# Reading a minibinder's interface with steroid delta-isomerase

The starting design was a helical minibinder of 68 residues that laid its second helix across a steroid delta-isomerase from Paenibacillus. Every structure here, and every gain, loss or tie, was a computational estimate rather than a measurement.

Target sequence: MPQEQVIKAAMQQYIDRFNMDNAEQLLSMFAENATVEDPVGKTPLSGKAAIEAFYRQVMNGNTRIKLDGPIRGSHGDSGAMCLSIETKTEEKHLLIHVIEVMTFNELGQIASMKAYWGPSDME

Starting binder sequence: MMTPKELINKLIKVADKKGFSNREIFELFYFYNYAVVDLQLKYGKDSEELDKALKSILKKLIEFIENQ

Predicted structure:
């Protein structure tokens, strides 16, 4: 189980890699059998191929993640963070307020990510 | 011939012109993003089949919106 500071550093690195549109390095952070549930309540994406398709679609140069406070650790393998995720097009600016919870395996890779947002969290 | 990215931009423009809210436009993106995952797993990334399938879905979505 990785140390708390390793988890927090990894979650910050996830944000940085996303915002730099560095899809290859972002995807390298995930375990081969990782899951992504985004939003929570939909069927999770399972395995690196599905996760790759998802992130390559959303990492489009128009979407940015802003951290809305300090990343929170846990007494275990998990961390949580509050995010504002903004997508800008010529016609629309979309903003979603999200809480992301991640778990990490013993190699420090993302084992699961859950994104909490509902219809009222979009503006 | 328009790329999937260009068709996405057109979809947003048409939806905006038809008065779709930000929530409704995001739901169109959400539907499309998950279709991309399913089709990429089926056909493989960077395949001609994937490109054709994505264009077909986007054109159908645009046509649907234009007829509202």
């Amino acid at each position: 189980m990785p140390q708390e500071q390793v988890i927090k550093a990894a979650m910050q690195q996830y944000i940085d890699r996303f915002n730099m549109d560095n899809a290859e390095q972002l995807l390298s952070m995930f375990a081969e059998n990782a899951t992504v549930e985004d939003p929570v309540g939909k069927t999770p994406l399972s395995g690196k191929a599905a996760i790759e398709a998802f992130y390559r679609q959303v990492m489009n140069g128009n979407t940015r993640i802003k951290l809305d406070g300090p990343i929170r650790g846990s007494h275990g393998d998990s961390g949580a963070m509050c995010l504002s995720i903004e997508t800008k097009t010529e016609e629309k600016h979309l903003l979603i307020h999200v809480i992301e919870v991640m778990t990490f395996n013993e190699l420090g890779q993302i084992a699961s990510m859950k994104a909490y947002w509902g219809p009222s969290d979009m503006e | 011939m328009m790329t999937p990215k260009e068709l996405i931009n057109k979809l947003i423009k048409v939806a905006d012109k038809k008065g779709f809210s930000n929530r409704e436009i995001f739901e169109l993106f959400y539907f499309y993003n998950y279709a991309v995952v399913d089709l990429q797993l089926k056909y493989g990334k960077d395949s001609e089949e994937l490109d054709k399938a994505l264009k077909s879905i986007l054109k159908k979505l645009i046509e649907f919106i234009e007829n509202q």

At one end of that helix, binder Asn22, Arg23, Ile25 and Phe26 met the target's Lys92 to Ile96 stretch and its C-terminal region. Farther along, binder Tyr30 and Tyr34 reached the target loop around Pro39, while binder Asn33, Val36, Val37, Gln40 and Leu41 followed a target helix from Gln57 to Ala49. On the flanks, binder Lys13, Asp16 and Lys45 formed salt bridges with target Glu90, Lys92 and Glu52, respectively.

Each candidate carried one substitution and was compared with the incumbent, the best design up to that point.

## 1. Val37Phe

The prediction for Val37Phe was impaired binding to the target. The binder's valine had nestled against target Ala50, Ala53 and Phe54, whereas the candidate could not be placed with confidence. An aromatic ring was probably too bulky for a spot where two helices ran so close. The starting design remained the incumbent.

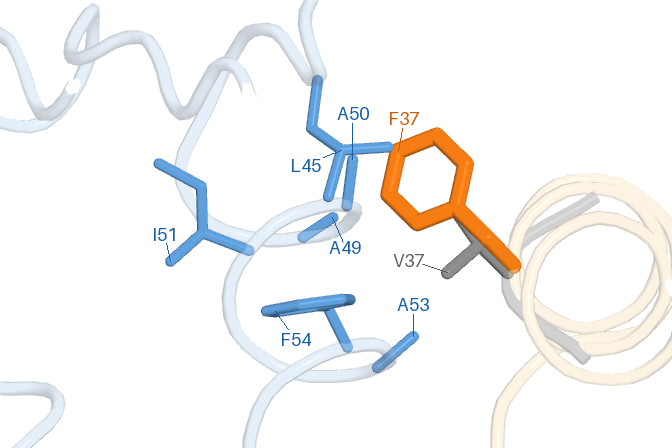
Val37Phe is overlaid on the earlier design's pose, with the old side chain gray, the new one orange, and target residues including Ala50, Ala53 and Phe54 blue. In every panel, a dashed line is a polar contact in that particular model; some don't hold up in repeat predictions, and the text doesn't count them.

## 2. Arg23Pro

The binder was altered by Arg23Pro, and its predicted grip stayed about as it was. Arginine had touched target Pro119 and Met122 and hydrogen-bonded to the Pro119 backbone. Proline kept only the Met122 contact, suggesting that the rest was dispensable. Proline is often tolerated in a helix's first turn, which may have helped. The substitution was not kept.

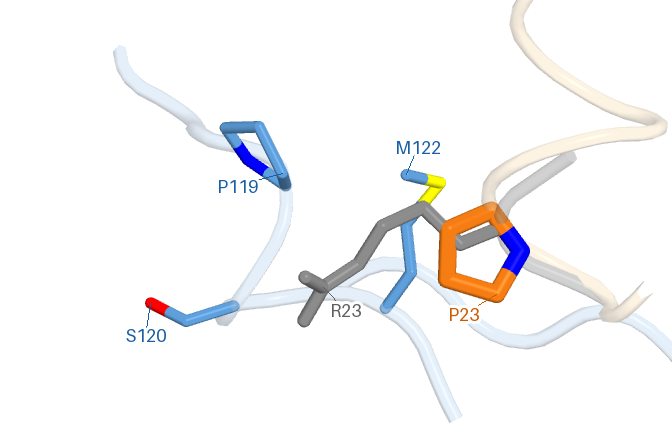
Arg23Pro is shown beside target Pro119, Ser120 and Met122.

## 3. Phe26Leu

With Phe26Leu applied, binding was predicted to be greatly enhanced. Both side chains lay against target Ile96 and Met122, but leucine exchanged Trp117 for Leu94. Nearby, binder Ile25 reached target Leu94 and binder Glu27 reached target Met122, although binder Arg23 lost its hydrogen bond. The smaller hydrophobic residue seemingly let the helix settle more snugly onto the target's strand. This candidate became the incumbent.

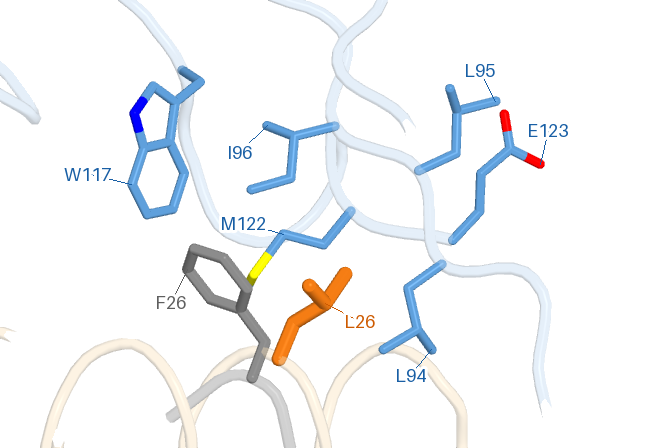
Phe26Leu is shown among target Leu94, Ile96, Trp117 and Met122.

## 4. Leu41Trp

Modeling suggested that Leu41Trp loosened binding sharply relative to the incumbent. Leucine had covered target Ala49 and Ala50, and no reliable arrangement emerged with tryptophan. Two alanines offer a shallow surface, which probably could not accommodate a rigid double ring. Leucine stayed.

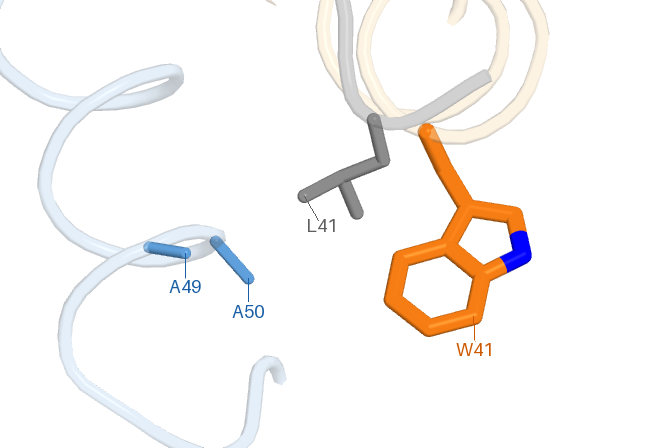
Leu41Trp is shown next to target Ala49 and Ala50.

## 5. Ile25Pro

What Ile25Pro did to predicted binding was weaken it severely. Isoleucine had rested on target Lys92 and Leu94, while the candidate's position on the target was uncertain. Proline likely sacrificed that hydrophobic contact and, sitting deeper in the helix than binder position 23, may also have distorted the backbone. The incumbent stood.

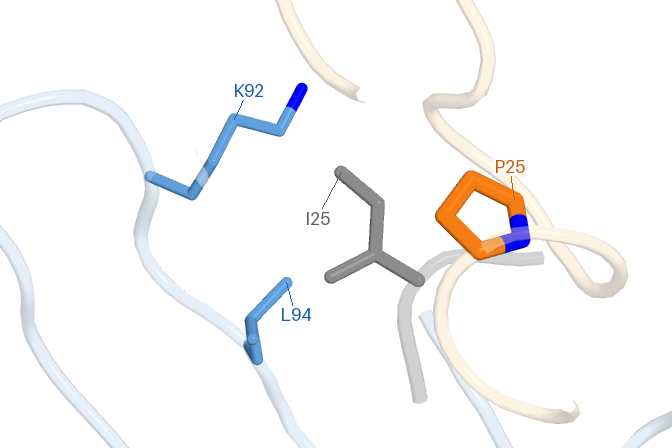
Ile25Pro is overlaid on the earlier design's pose beside target Lys92 and Leu94.

## 6. Asn22Met

For Asn22Met, the model reported badly impaired binding. Asparagine had hydrogen-bonded to target Lys92 and the backbone of His93 while touching Leu94 and Glu123. With methionine, no dependable complex was found. Its side chain cannot reproduce an amide's hydrogen bonds, so the binder probably lost a polar anchor. Asparagine was retained.

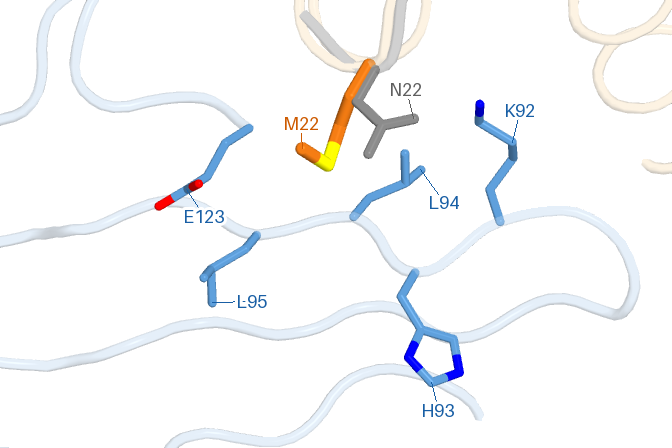
Asn22Met is overlaid on the earlier design's pose near target Lys92, His93, Leu94 and Glu123.

## 7. Ile12Asn

Altering the binder by Ile12Asn left its computed grip far looser. In the incumbent, isoleucine only grazed target Thr89, Glu91 and Lys92, so direct contacts hardly explained why the candidate had no convincing placement. Asparagine is polar and a poor helix former, and it may have unsettled the binder's first helix. The substitution was dropped.

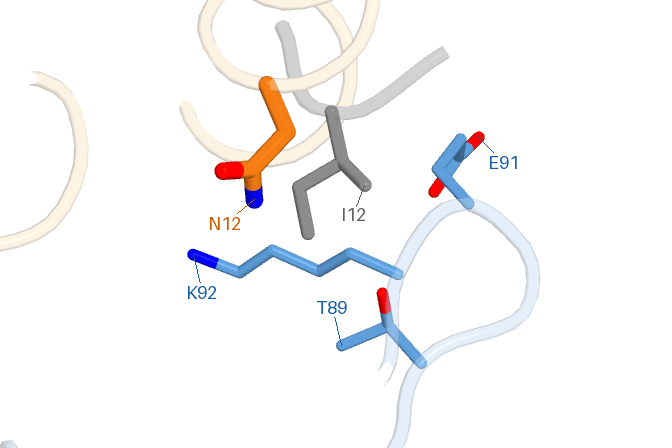
Ile12Asn is shown with target Thr89, Glu91 and Lys92.

## 8. Phe29Ile

With Phe29Ile in place, binding was expected to be much stronger. Phenylalanine had pressed on target Leu94, which isoleucine merely brushed. Meanwhile, neighboring binder Tyr30 shifted from target Pro39 to Ile96. The benefit may therefore have been indirect, with the loss of bulk letting a neighbor fit better against the strand. This candidate became the incumbent, carrying Phe26Leu along with it.

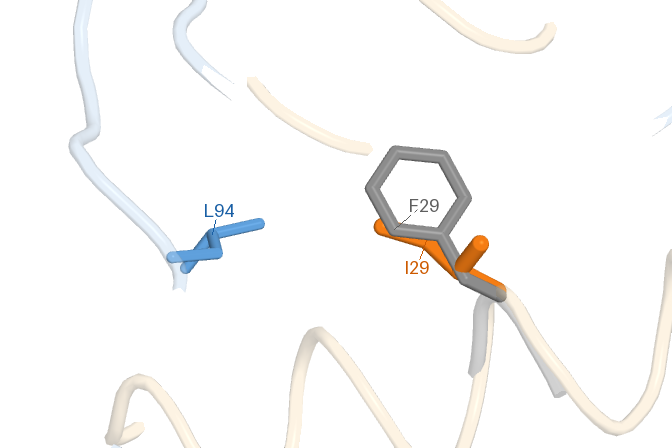
Phe29Ile is shown beside target Leu94.

## 9. Gln40Met

The modeled complex suggested that Gln40Met greatly loosened binding compared with the incumbent. Both residues lay on target Ala53. Elsewhere, binder Asn33 lost its hydrogen bond to target Gln57, and binder Asn9 gained one to target Asn62. That hinted at a shift in seating, but did not clearly explain so large a penalty. Glutamine stayed.

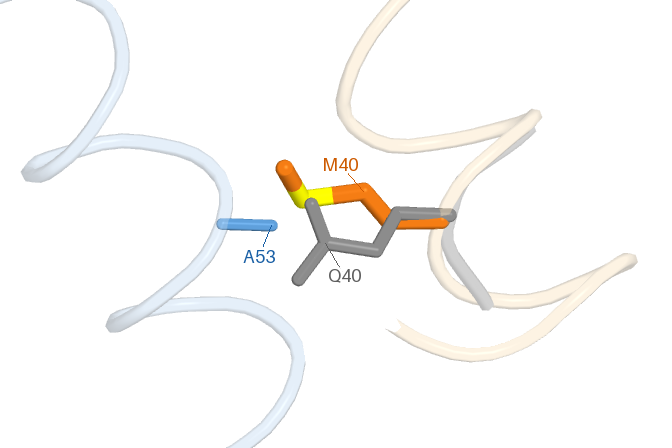
Gln40Met is shown next to target Ala53.

## 10. Leu26Phe

The effect of Leu26Phe on computed binding was to weaken it greatly. The restored ring regained target Trp117 at the expense of Leu94, and binder Tyr30 moved from target Ile96 back to Pro39. Leucine was thus preferred with either residue at binder position 29, apparently because fitting the strand mattered more than reaching the target's tryptophan. The incumbent held.

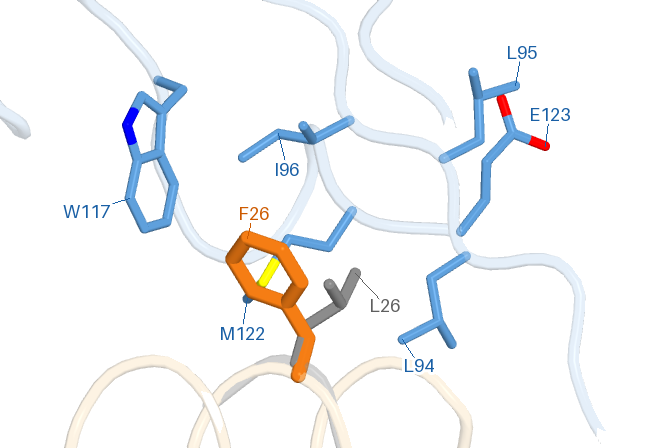
Leu26Phe is shown among target Leu94, Ile96, Trp117 and Met122.

## 11. Val36Gln

The prediction for Val36Gln was essentially unaltered binding. Glutamine kept valine's contact with target Gln57 and added a hydrogen bond to the backbone of target Ala53, while binder Asn33 lost its bond to Gln57. Gain and loss may have roughly canceled. The incumbent kept its valine.

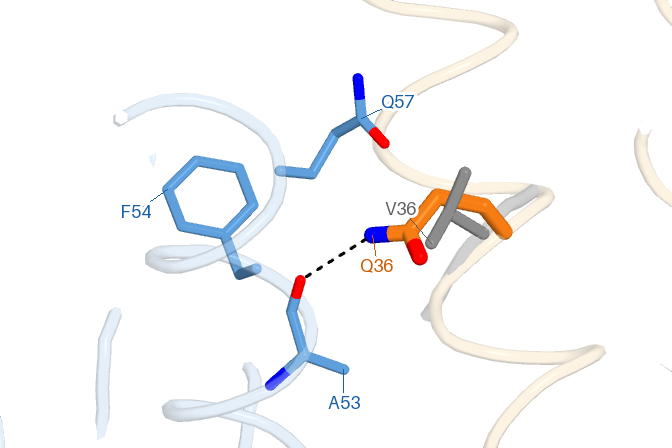
Val36Gln is shown with target Ala53, Phe54 and Gln57.

## 12. Glu27Val

The binder was changed by Glu27Val, which left its modeled grip much the same. Glutamate and valine both leaned on target Met122, so the negative charge appeared to contribute little here. The substitution was not carried forward.

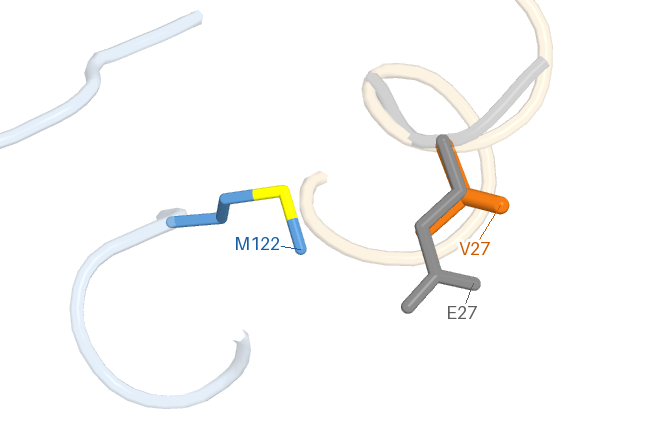
Glu27Val is shown beside target Met122.

## 13. Val37Tyr

With Val37Tyr applied, predicted binding was heavily reduced. Valine had contacted target Leu45, Ala50, Ala53 and Phe54, but tyrosine held only Leu45 and Ala50. Binder Asn33 also parted from target Gln57, and binder Tyr34 from target Phe54. New contacts from the binder's first helix did not compensate. As with phenylalanine, the ring was probably too large and wedged the helices apart. Valine remained.

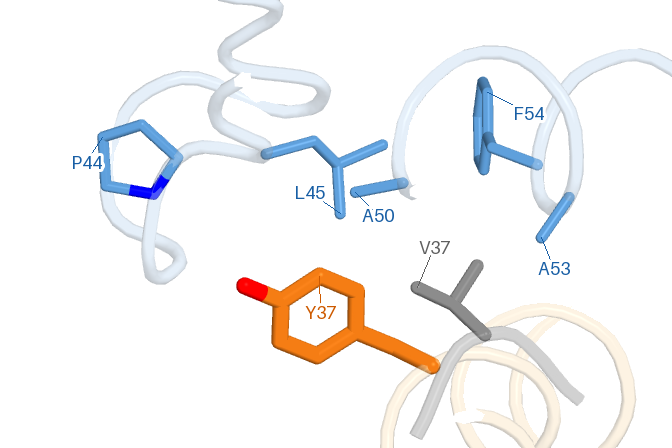
Val37Tyr is shown among target Leu45, Ala50, Ala53 and Phe54.

## 14. Ile25Glu

Modeling indicated that Ile25Glu made binding far looser than the incumbent's. Isoleucine's contacts with target Lys92 and Leu94 gave way to a complex too uncertain to interpret. Although glutamate can pair with lysine, this result and the proline one both suggested a need for a substantial hydrophobic side chain against the leucine and the lysine's carbon chain. Isoleucine was kept.

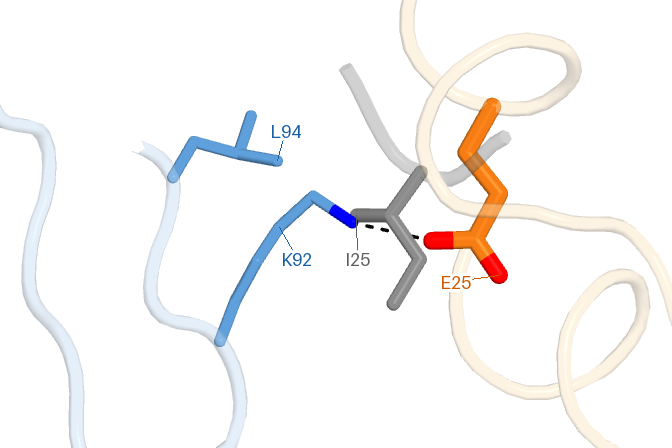
Ile25Glu is shown near target Lys92 and Leu94.

## 15. Arg23Glu

What Arg23Glu did to modeled binding was weaken it. Glutamate touched target Pro119 and Met122 just as arginine had, so the contacts offered no explanation. Since neutral proline had been tolerated in the starting design, the trouble may have been added negative charge near the target's C-terminal Glu123. Arginine stayed.

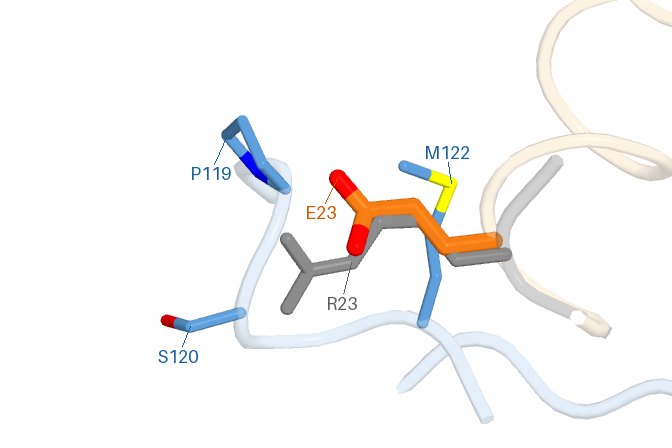
Arg23Glu is shown beside target Pro119, Ser120 and Met122.

## 16. Leu26Glu

For Leu26Glu, the model returned severely impaired binding. Glutamate still touched target Leu94 and Met122 and added hydrogen bonds to the backbones of target Leu95 and Glu123. However, both it and binder Tyr30 lost target Ile96. The new bonds probably could not repay the cost of stripping water from a charge in this hydrophobic patch. Leucine was retained.

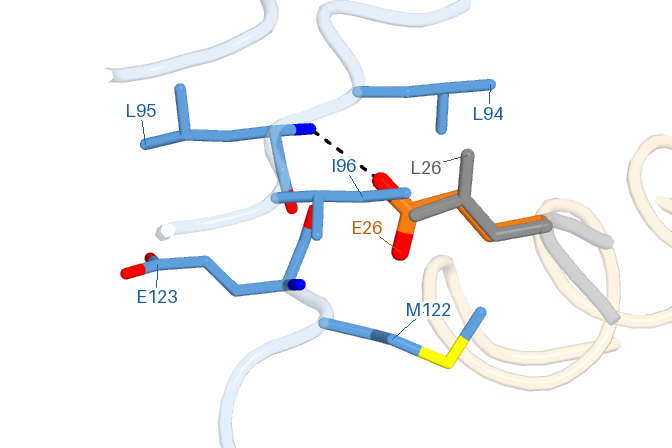
Leu26Glu is shown with target Leu94, Leu95, Ile96, Met122 and Glu123.

## 17. Tyr34Glu

The binder was altered by Tyr34Glu, and its predicted grip loosened. Tyrosine had lain against target Asp38, Lys42 and Phe54 and hydrogen-bonded to the Asp38 backbone. Glutamate replaced all this with a salt bridge to Lys42, seemingly a poor trade for a broad ring and a hydrogen-bond donor. The incumbent stood.

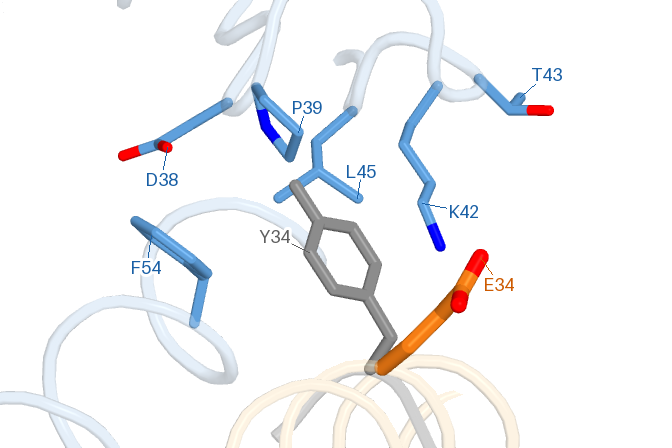
Tyr34Glu is shown near target Asp38, Lys42 and Phe54.

## 18. Asn33His

With Asn33His introduced, binding was expected to be reduced. Asparagine had touched and hydrogen-bonded to target Gln57. Histidine spread across target Phe54, Gln57 and Val58 without that bond, and binder Tyr32 lost touch with Gln57. A compact, well-aimed amide appeared to be worth more than wider contact, and asparagine stayed.

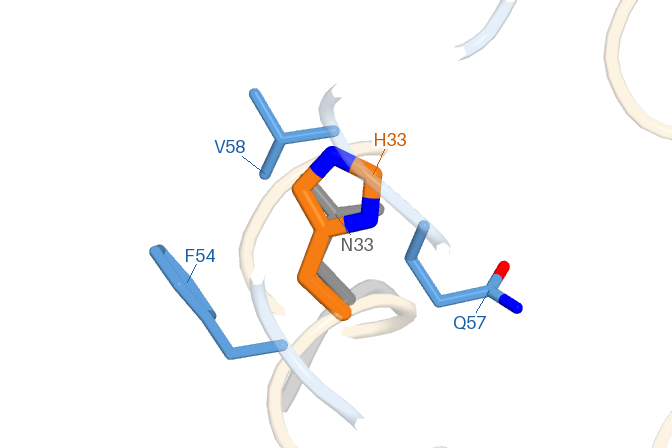
Asn33His is shown with target Phe54, Gln57 and Val58.

## 19. Leu54Lys

The modeled complex suggested that Leu54Lys loosened binding relative to the incumbent. This leucine, in the binder's third helix, had made no consistent contact with the target. Lysine hydrogen-bonded to target Gln57, which lost its bond to binder Asn33 and its contact with binder Tyr32. The lysine may have competed for that partner or disturbed the binder's own packing. It was not adopted.

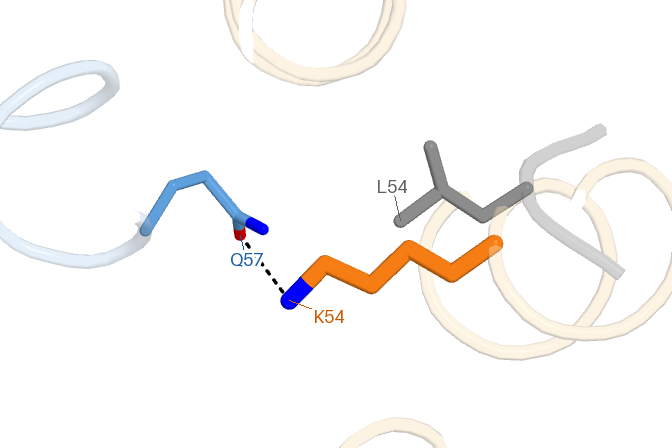
Leu54Lys is shown beside target Gln57.

## What the target asked of a binder

The best design overall combined Phe26Leu and Phe29Ile. It was predicted to bind far better than the start, and its interface was modeled with confidence.

Final binder sequence: MMTPKELINKLIKVADKKGFSNREILELIYFYNYAVVDLQLKYGKDSEELDKALKSILKKLIEFIENQ

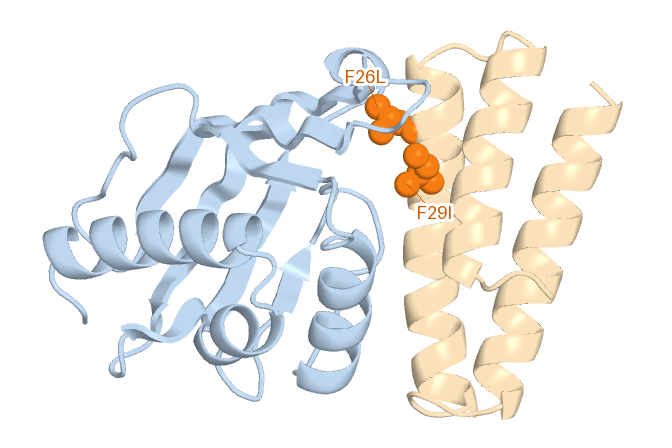
The whole final complex is shown with the target pale blue, the binder pale orange, and the side chains changed by Phe26Leu and Phe29Ile as orange spheres.

Opposite the target's Leu94 and Ile96 strand, the predictions favored medium-sized aliphatic side chains: binder Ile25, Leu26 and Ile29. They disfavored phenylalanine at 26 or 29, glutamate at 25 or 26, and proline at 25. Against the target's alanine-rich helix, they likewise preferred binder Val37 and Leu41 to bulky aromatic rings.

Around those hydrophobic contacts, the predictions favored specific hydrogen bonds: binder Asn22 to target Lys92 and the His93 backbone, binder Asn33 to target Gln57, and binder Tyr34 to the target's Asp38 backbone. They also favored keeping binder Ile12, Gln40 and Leu54, for less evident reasons.

Binder positions 27 and 36 tolerated the substitutions tried, and position 23 accepted proline but not glutamate. Overall, the predictions favored a closely seated helix with modest hydrophobic side chains and intact polar anchors, and disfavored trading that fit for extra bulk or a new salt bridge.